Reading a Nanobody Interface on a PAS Domain, One Mutation at a Time

A proline on an exposed strand gives this site its character: rigid, greasy, and a natural partner for flat aromatic side chains. It belongs to a PAS domain-containing protein from Oryzomonas sp., a member of a family widely used by cells for sensing. More prolines sit in a nearby loop, and charged residues lie along the neighboring strands.

The binder is a nanobody, a single antibody domain that usually makes contact through three loops, CDR1 to CDR3. Every structure and every outcome here is computed, not measured, so whether any of these designs really binds is unknown.

Target sequence: MNQTHNSLLRSLLDSSPDACLLIENNRFIKCNQAAVAMLSADSKDQVYNTHPSEISPPVQPDGRNSHEKAEELLTQLDTAGSLRFEWMHKRRNGEPFHVDVSLTLLRDGDRNLIYTVWHDIAGL

Starting nanobody: QVQLVESGGGLVQAGGSLRLSCAASGFTFRINAMWWYRQAPGKEREWVAAILNNGAEKWYADSVKGRFTISRDNAKNTVYLQMNSLKPEDTAVYYCNVKAKIDGGRYQKYWGQGTQVTVSA

Predicted starting complex, target first:
């Protein structure tokens, strides 16, 4: 039962053309291949156990510190349930790029998970 | 309409320097980050450098770090790429790029026509 549910979840994530990731305790714990490709990473392992600010420039285009802004947004999610905003991430080669981010709070028993989807804003 | 016009390319010997300029219009330059890319014959376009809207943050590909410097002048709506210690491997068409919103729409990618840089051995 649990193996079948985990396999289906992985298949759904990996079938998406959009970058899809899960966050627990402010760190990525799962992602699909589209996310790996968008980050120009070599594997999912390079994404796991990283804070969203570690794959971002130090400062966002609005002048705010990326770590502080990310922590604030993740905290706001507890009351909002979902958020959508523009963000600048950074590929592993150092190239910054724009995304439209959605965050959705998921509660799985005693676990609080965040489902996030990145849409490449430039679209090309 | 967005326009990006690169200039400053040319033929230079290895070890030499060039300064590229990209004059921008048709969008609010001072609020947008700017990128430089290059494309060598038979290769995919590759990222070279980027600069945040206020100039406080600058990023470079590993292949150019320490040799190239990106800068901007928001009063002139211009981004620059100072290229020092040039190598034959730097031979490419160089493009400036912006990802910008027009009239509240989505971000779109805009490219200049490019400027040729040729570095002879």
């Amino acid at each position: 039962m649990n193996q079948t549910h985990n396999s289906l979840l992985r298949s759904l994530l990996d079938s998406s053309p959009d970058a899809c990731l899960l966050i627990e305790n402010n760190r990525f714990i799962k992602c699909n291949q589209a996310a790996v490709a968008m980050l120009s990473a070599d594997s999912k392992d390079q994404v796991y156990n990283t804070h969203p600010s570690e794959i971002s420039p130090p400062v966002q285009p609005d002048g705010r510190n990326s770590h502080e802004k990310a922590e604030e947004l993740l905290t706001q999610l507890d009351t909002a349930g979902s958020l959508r905003f523009e963000w600048m991430h950074k590929r592993r080669n150092g190239e910054p790029f724009h995304v439209d981010v959605s965050l959705t709070l998921l509660r799985d028993g005693d676990r609080n998970l965040i489902y996030t989807v990145w849409h490449d804003i430039a679209g090309l | 309409q967005v326009q990006l016009v690169e200039s400053g390319g040319g033929l230079v010997q290895a070890g030499g320097s060039l300064r590229l300029s990209c004059a921008a219009s048709g969008f609010t330059f001072r609020i947008n980050a700017m990128w430089w890319y290059r494309q060598a014959p038979g290769k995919e376009r590759e990222w070279v450098a980027a600069i945040l809207n206020n100039g406080a943050e600058k990023w470079y590909a590993d292949s150019v770090k320490g040799r190239f410097t990106i800068s901007r002048d928001n009063a002139k709506n211009t981004v620059y790429l100072q290229m020092n210690s040039l190598k034959p491997e730097d031979t490419a068409v160089y493009y400036c790029n912006v990802k910008a919103k027009i009239d509240g729409g989505r971000y779109q990618k805009y490219w200049g026509q490019g400027t040729q840089v040729t570095v002879s051995a």

Numbering simply runs along each chain as shown, not by an antibody scheme. The strand proline is target Pro96. In the starting model, binder Trp35, Trp47, Ala50 and Trp59 all pack against it, while binder Leu52 and Asn53 meet Pro61 in the loop. On the CDR3 side, binder Lys101 forms a salt bridge with target Glu86, and binder Tyr107 packs on Glu86, His98 and Ile121. Each round changes the working design, which starts as this sequence.

What happens when two CDR3 positive charges become greasy, with Lys99Leu and Arg106Leu together?

Result: the pair is much less likely to bind, by the model, and the working design stays as it is. Lys99 packs on target Ala122; Leu99 packs on His98 and Ile121 instead. Arg106 sits near target Arg84, yet removing that like charge brings no rescue, and Leu106 finds no steady contact. Tyr107 gains a hydrogen bond to Glu86 but loses its packing on His98. One possible reason is the lost positive charge near acidic target residues.

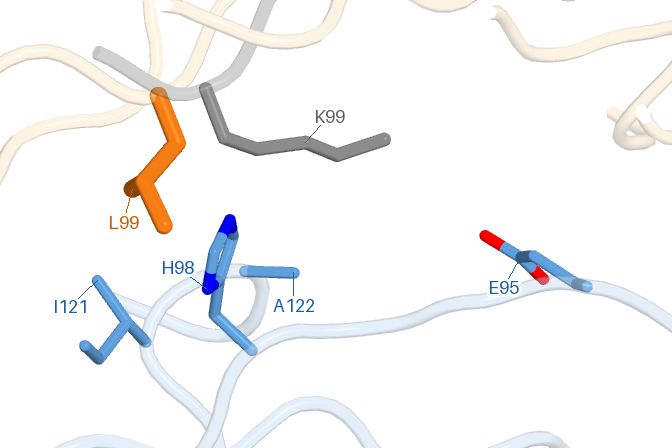
Lys99Leu, with target residues Glu95, His98, Ile121 and Ala122. These views use one predicted model apiece and draw its polar contacts as dashes; the text counts only contacts that most of the models share.

Can CDR1 fill out while CDR3 is trimmed, through Ala33Val and Tyr107Gly?

Result: the calculation calls it about even, so the working design is kept. Val33 packs on target Met88, which Ala33 only grazes. Gly107 gives up the tyrosine's packing on Glu86, His98 and Ile121, leaving faint contact with Ile121 and Ala122. The small gain in CDR1 may offset the loss in CDR3, but the pair cannot show this.

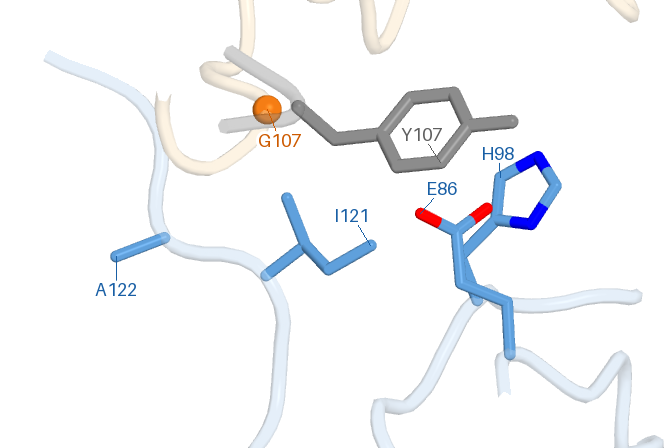
Tyr107Gly, with target residues Glu86, His98, Ile121 and Ala122.

Do slimmer or greasier side chains suit the center of the site, with Trp35Ile, Glu57Ile and Trp59Phe?

Result: the modelled interaction gets far weaker, and none of the three mutations is carried forward. In the working design, Trp35 of CDR1 packs on target Met88 and Pro96, and its side chain hydrogen-bonds to the backbone of Pro96. In CDR2, Glu57 packs on Pro58, and Trp59 on Pro57 and Pro96. The variant has no reliable predicted placement, so its new contacts cannot be read. Isoleucine cannot replace the tryptophan's hydrogen bond, which may be part of the cost.

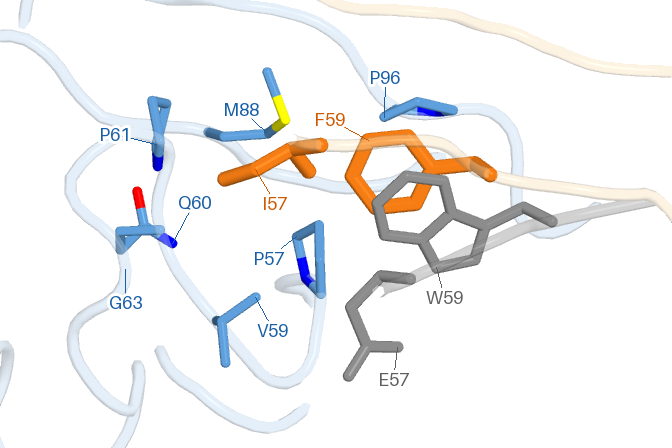
Trp59Phe and Glu57Ile, with target residues Pro57, Val59, Gln60, Pro61, Gly63, Met88 and Pro96.

What do Leu52Pro in CDR2 and Tyr107Phe in CDR3 do together?

Result: this combination is disfavored by the calculation, and the working design stands. Leu52 packs on target Pro61, while Pro52 has no steady contact. Phe107 keeps the tyrosine's packing on Glu86, His98 and Ile121. Elsewhere, Glu57 picks up Val59 and Trp59 picks up Met88. The lost contact at position 52 is the likelier culprit, though the two mutations are not tested apart.

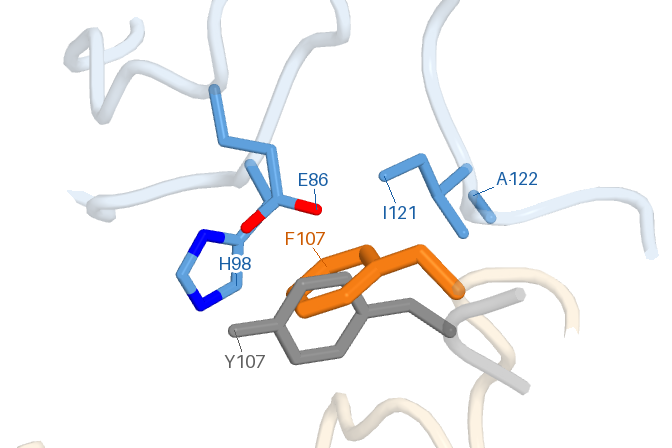
Tyr107Phe, with target residues Glu86, His98, Ile121 and Ala122.

Does CDR2 tolerate a smaller and more polar surface, with Leu52Val and Trp59Asn?

Result: it is expected to hurt, and the working design does not change. Val52 loses the leucine's packing on target Pro61. Asn59 gives up Pro57 and Pro96 for slight contact with Lys90 and Gly94. Less nonpolar surface against the prolines is a reasonable explanation, shared between the two positions.

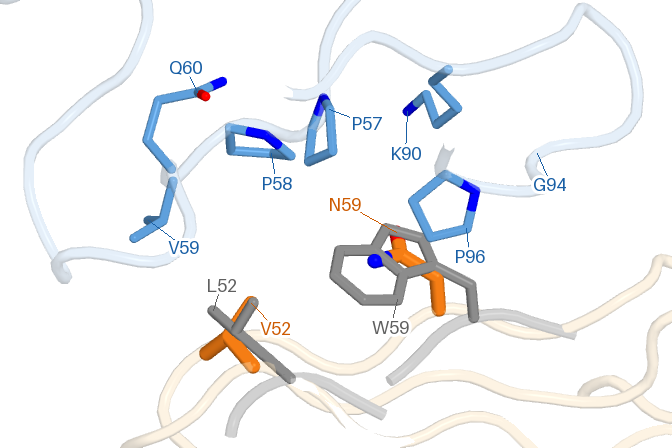
Trp59Asn and Leu52Val, with target residues Pro57, Pro58, Val59, Gln60, Lys90, Gly94 and Pro96.

Can a longer CDR2 side chain make up for a slimmer CDR3, with Asn53Arg, Lys99Ala and Tyr107Val?

Result: the trio is less likely to bind, by the model, so the working design remains in place. Arg53 keeps the side-chain hydrogen bond to the backbone of target Pro61 and adds packing on Asp62. Ala99 swaps Ala122 for His98. Val107 holds on to Glu86 and Ile121 but loses His98, which Trp35 now reaches. The smaller CDR3 side chains may cost more than the arginine returns.

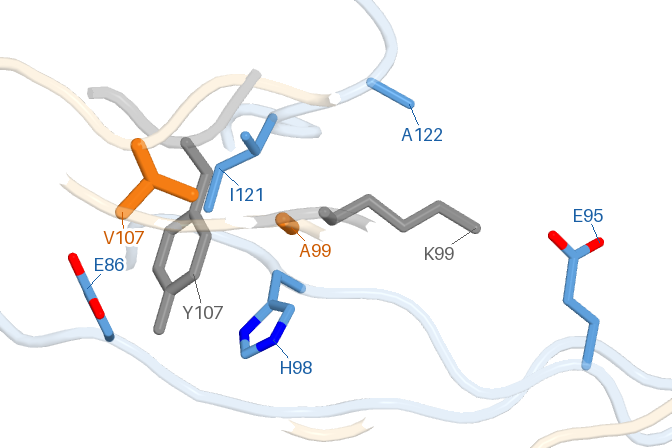
Tyr107Val and Lys99Ala, with target residues Glu86, Glu95, His98, Ile121 and Ala122.

What if aromatic bulk moves from CDR1 into CDR2, through Trp35Ile, Ala50Phe and Glu57Trp?

Result: the modelled interaction gets weaker, and the working design is retained. The new rings find partners: Phe50 packs on target Met88 and Pro96, and Trp57 packs on Pro57, Pro61, Met88 and Pro96 while its side chain hydrogen-bonds to the backbone of Val59. But the nanobody shifts on the target. Ile35 only brushes Glu95, and Lys101 loses its salt bridge with Glu86, although Lys99 gains one with Asp120. Losing the Trp35 anchor may outweigh the new packing.

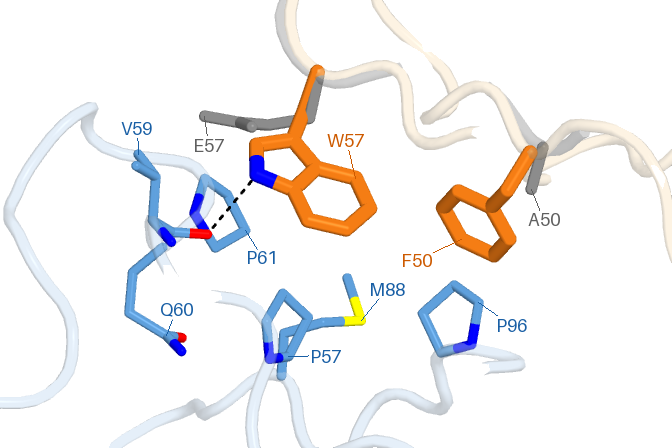
Glu57Trp and Ala50Phe, with the old binder laid onto the new pose and target residues Pro57, Val59, Gln60, Pro61, Met88 and Pro96.

How does an aromatic residue fare at position 52, with Leu52Tyr alongside Lys109Gly?

Result: the calculation favors this pair, and both mutations enter the working design. Where Leu52 packs only on target Pro61, Tyr52 packs on Val59, Gln60, Pro61 and Met88, and its side chain hydrogen-bonds to the backbone of Val59. In CDR3, Gly109 gives up the lysine's packing on Ala122 and barely meets Ile121. Glu57 also loses Pro58. The contacts point to the broad tyrosine ring as the probable source of the gain, without proving it.

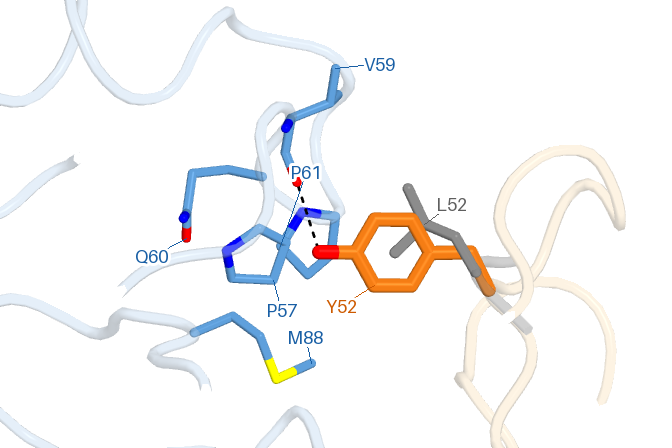
Leu52Tyr, with target residues Pro57, Val59, Gln60, Pro61 and Met88.

Can an acid stand in for the CDR1 tryptophan, with Trp35Glu and Arg106Ala?

Result: binding is predicted to be much worse, and the working design keeps Trp35 and Arg106. Trp35 still packs on target Met88 and Pro96 and bonds to the Pro96 backbone. Arg106 lies near Arg84 but also forms a salt bridge with target Asp100. The model gives the variant no dependable pose. A charged glutamate is a poor match for a nonpolar patch, and alanine cannot form the salt bridge; either could contribute.

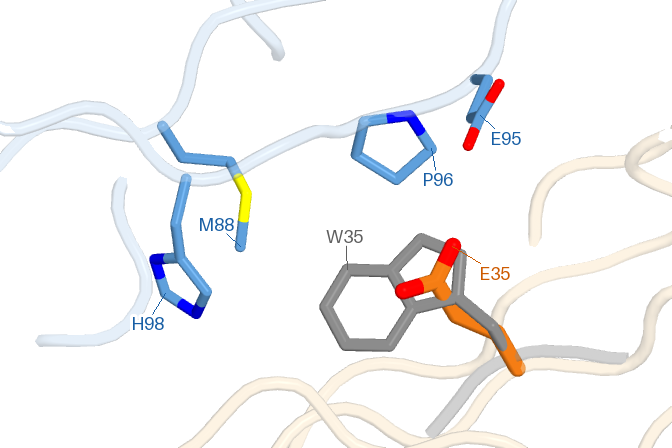
Trp35Glu, laid onto the earlier design's pose, with target residues Met88, Glu95, Pro96 and His98.

Does the new tyrosine matter, given Tyr52Asp, Trp59Phe and Gln108Met?

Result: the trio is expected to hurt, and the working design holds. Asp52 loses every steady contact that Tyr52 makes. Phe59 still packs on target Pro57 and Pro96 and adds Lys90, while position 108 merely grazes Ile121 before and after. The contacts therefore suggest that the small, charged aspartate is the main problem.

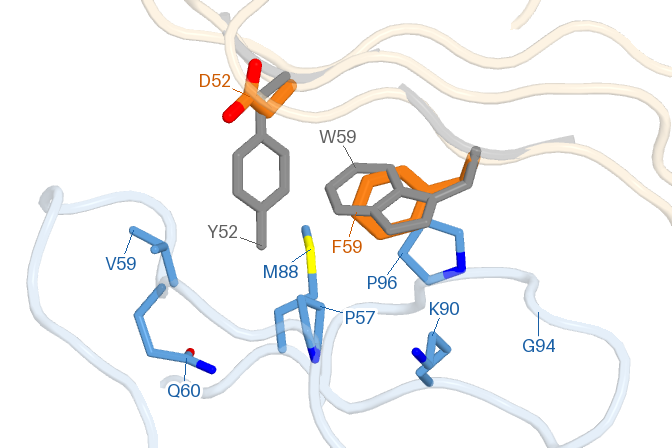
Trp59Phe and Tyr52Asp, with target residues Pro57, Val59, Gln60, Met88, Lys90, Gly94 and Pro96.

What do Ile31Asn and Asn32Ser in CDR1 do beside Glu57Tyr in CDR2?

Result: the design is more likely to bind, by the model, and all three mutations are carried forward. Positions 31 and 32 make no steady target contact in either version. Glu57 only skims target Val59, whereas Tyr57 packs on Pro58 and Val59. An aromatic ring against proline and valine is the most visible reason, though the CDR1 mutations could contribute in ways the contacts do not show.

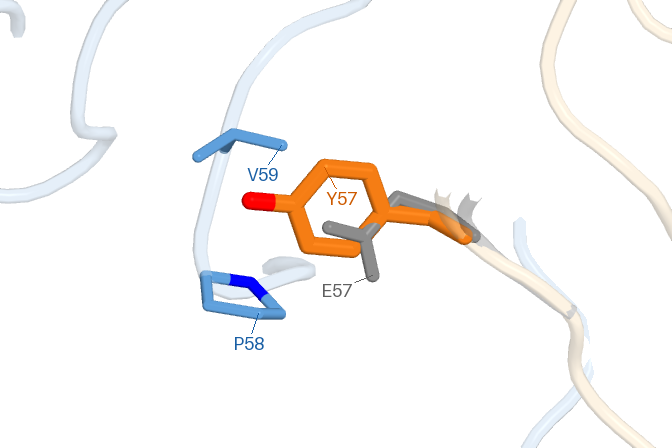
Glu57Tyr, with target residues Pro58 and Val59.

Can the edges of the interface take new chemistry, with Asn53Met, Tyr107Glu and Gly109Asp?

Result: the calculation strongly disfavors it, and the working design is unchanged. Met53 packs on target Pro61, and Asp109 packs on Ala122. Glu107, however, gives up Glu86 and Ile121, keeping His98 through packing and a hydrogen bond. Tyr57 loses Pro58, which Trp59 gains. Placing a negative charge near target Glu86 is a plausible cost.

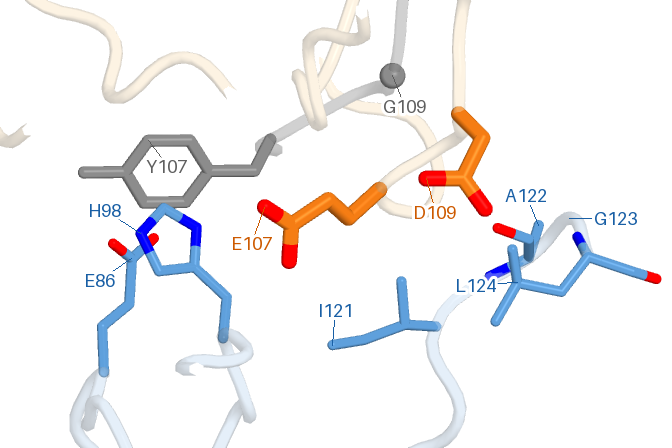
Tyr107Glu and Gly109Asp, with target residues Glu86, His98, Ile121, Ala122, Gly123 and Leu124.

Could polar side chains replace three tyrosines, with Tyr52Gln, Tyr57Arg and Tyr107Ser?

Result: the modelled interaction becomes far weaker, and all three tyrosines stay. Tyr52 now packs on target Pro57, Val59, Gln60 and Pro61, with its side-chain bond to the Val59 backbone; Tyr57 covers Pro58 and Val59; Tyr107 covers Glu86, His98 and Ile121. No trustworthy pose emerges for the variant. Losing three aromatic rings at once is the simplest explanation, with no way to divide the blame.

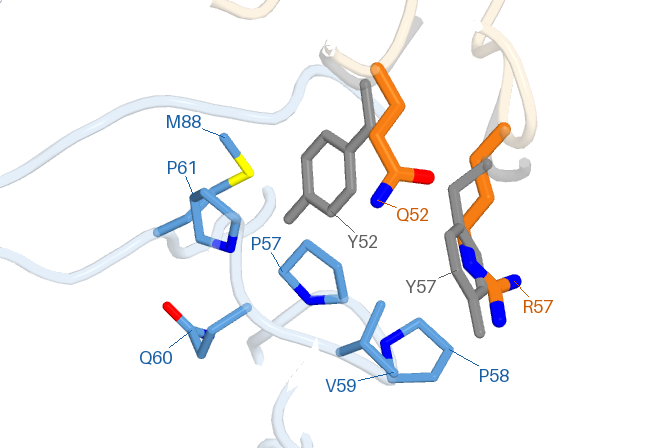
Tyr52Gln and Tyr57Arg, with target residues Pro57, Pro58, Val59, Gln60, Pro61 and Met88.

Does histidine serve at position 35 when Tyr107Glu comes with it, as Trp35His plus Tyr107Glu?

Result: the pair is far less likely to bind, by the model, and the working design carries on. Trp35 loses its place on target Met88 and Pro96, and Tyr107 its place on Glu86, His98 and Ile121. The variant's position on the target is too uncertain to describe. A smaller ring at 35 and a negative charge near Glu86 may both count against it.

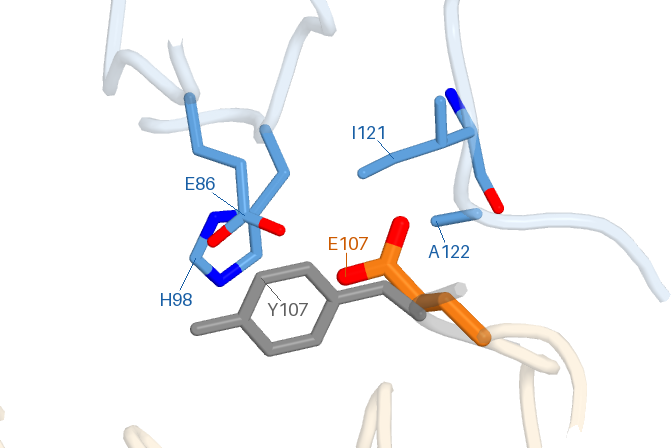
Tyr107Glu, laid onto the earlier design's pose, with target residues Glu86, His98, Ile121 and Ala122.

Will CDR2 accept two acids, Tyr52Asp and Tyr57Asp?

Result: this is expected to hurt badly, so both tyrosines remain in the working design. They cover the loop from target Pro57 to Pro61, and the model finds no convincing arrangement without them. Small, charged side chains suit this largely nonpolar surface poorly, a likely reason for the drop.

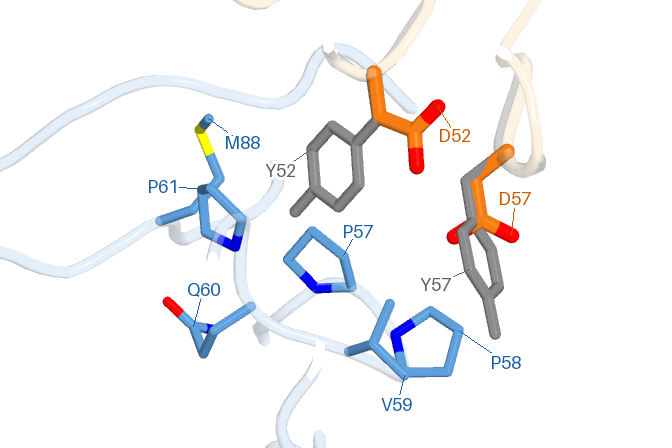
Tyr52Asp and Tyr57Asp, laid onto the earlier design's pose, with target residues Pro57, Pro58, Val59, Gln60, Pro61 and Met88.

What if CDR2 loses a hydroxyl and a large ring, through Tyr52Phe and Trp59Val?

Result: the modelled interaction gets stronger, and both mutations join the working design. Phe52 gives up the hydrogen bond to the Val59 backbone but keeps the tyrosine's packing and adds target Met88 and Pro96. Val59 keeps Pro96 and drops Pro57, which Tyr57 picks up. Asn53 regains its side-chain bond to the Pro61 backbone and packs there too. Wider nonpolar contact may repay the lost bond, but the two mutations are not separated.

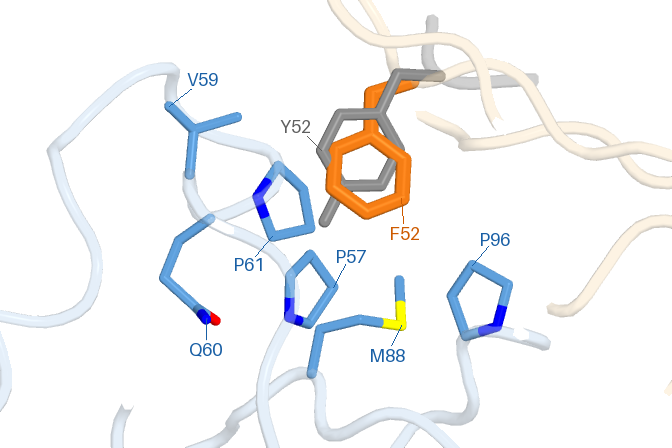
Tyr52Phe, with target residues Pro57, Val59, Gln60, Pro61, Met88 and Pro96.

That last version is the overall best, and the model ranks it far above the starting nanobody. It carries Ile31Asn, Asn32Ser, Leu52Phe, Glu57Tyr, Trp59Val and Lys109Gly.

Final nanobody: QVQLVESGGGLVQAGGSLRLSCAASGFTFRNSAMWWYRQAPGKEREWVAAIFNNGAYKVYADSVKGRFTISRDNAKNTVYLQMNSLKPEDTAVYYCNVKAKIDGGRYQGYWGQGTQVTVSA

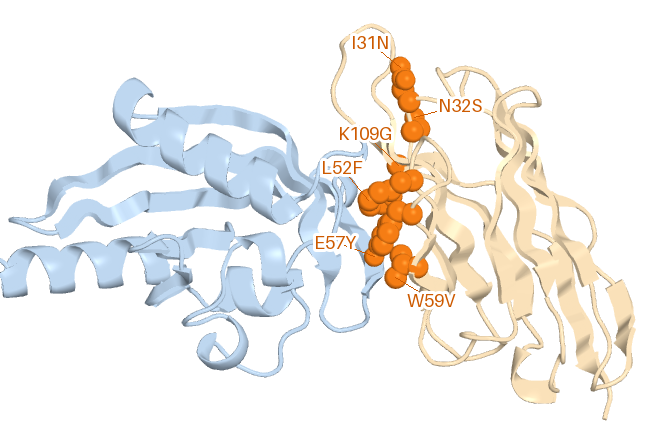
The whole final complex, with the target pale blue, the binder pale orange, and the side chains that differ from the start shown as orange spheres.

What does this target want from a binder? The predictions favor aromatic side chains over its prolines. Position 35 looks best as tryptophan, packing on Met88 and Pro96 and bonding to the Pro96 backbone; isoleucine, glutamate and histidine all appear in losing combinations. Position 52 favors a broad ring, tyrosine or phenylalanine, while proline, valine, glutamine and aspartate fare poorly in company. Tyrosine suits position 57, and aspartate or arginine there is best avoided.

Position 59 is less settled: valine works beside Phe52, while asparagine and phenylalanine appear only in losing sets. Asn53 is worth keeping for its bond to the Pro61 backbone. In CDR3, Lys101 pairs with Glu86 and is never varied here. Tyr107 is a sound choice, though glycine came out even beside Ala33Val; glutamate, so near Glu86, is the one to avoid. Keeping Lys99 and Arg106 also looks prudent, since every set that replaces either one scores worse. Because most mutations were tested together, these are leanings of the model, not rules.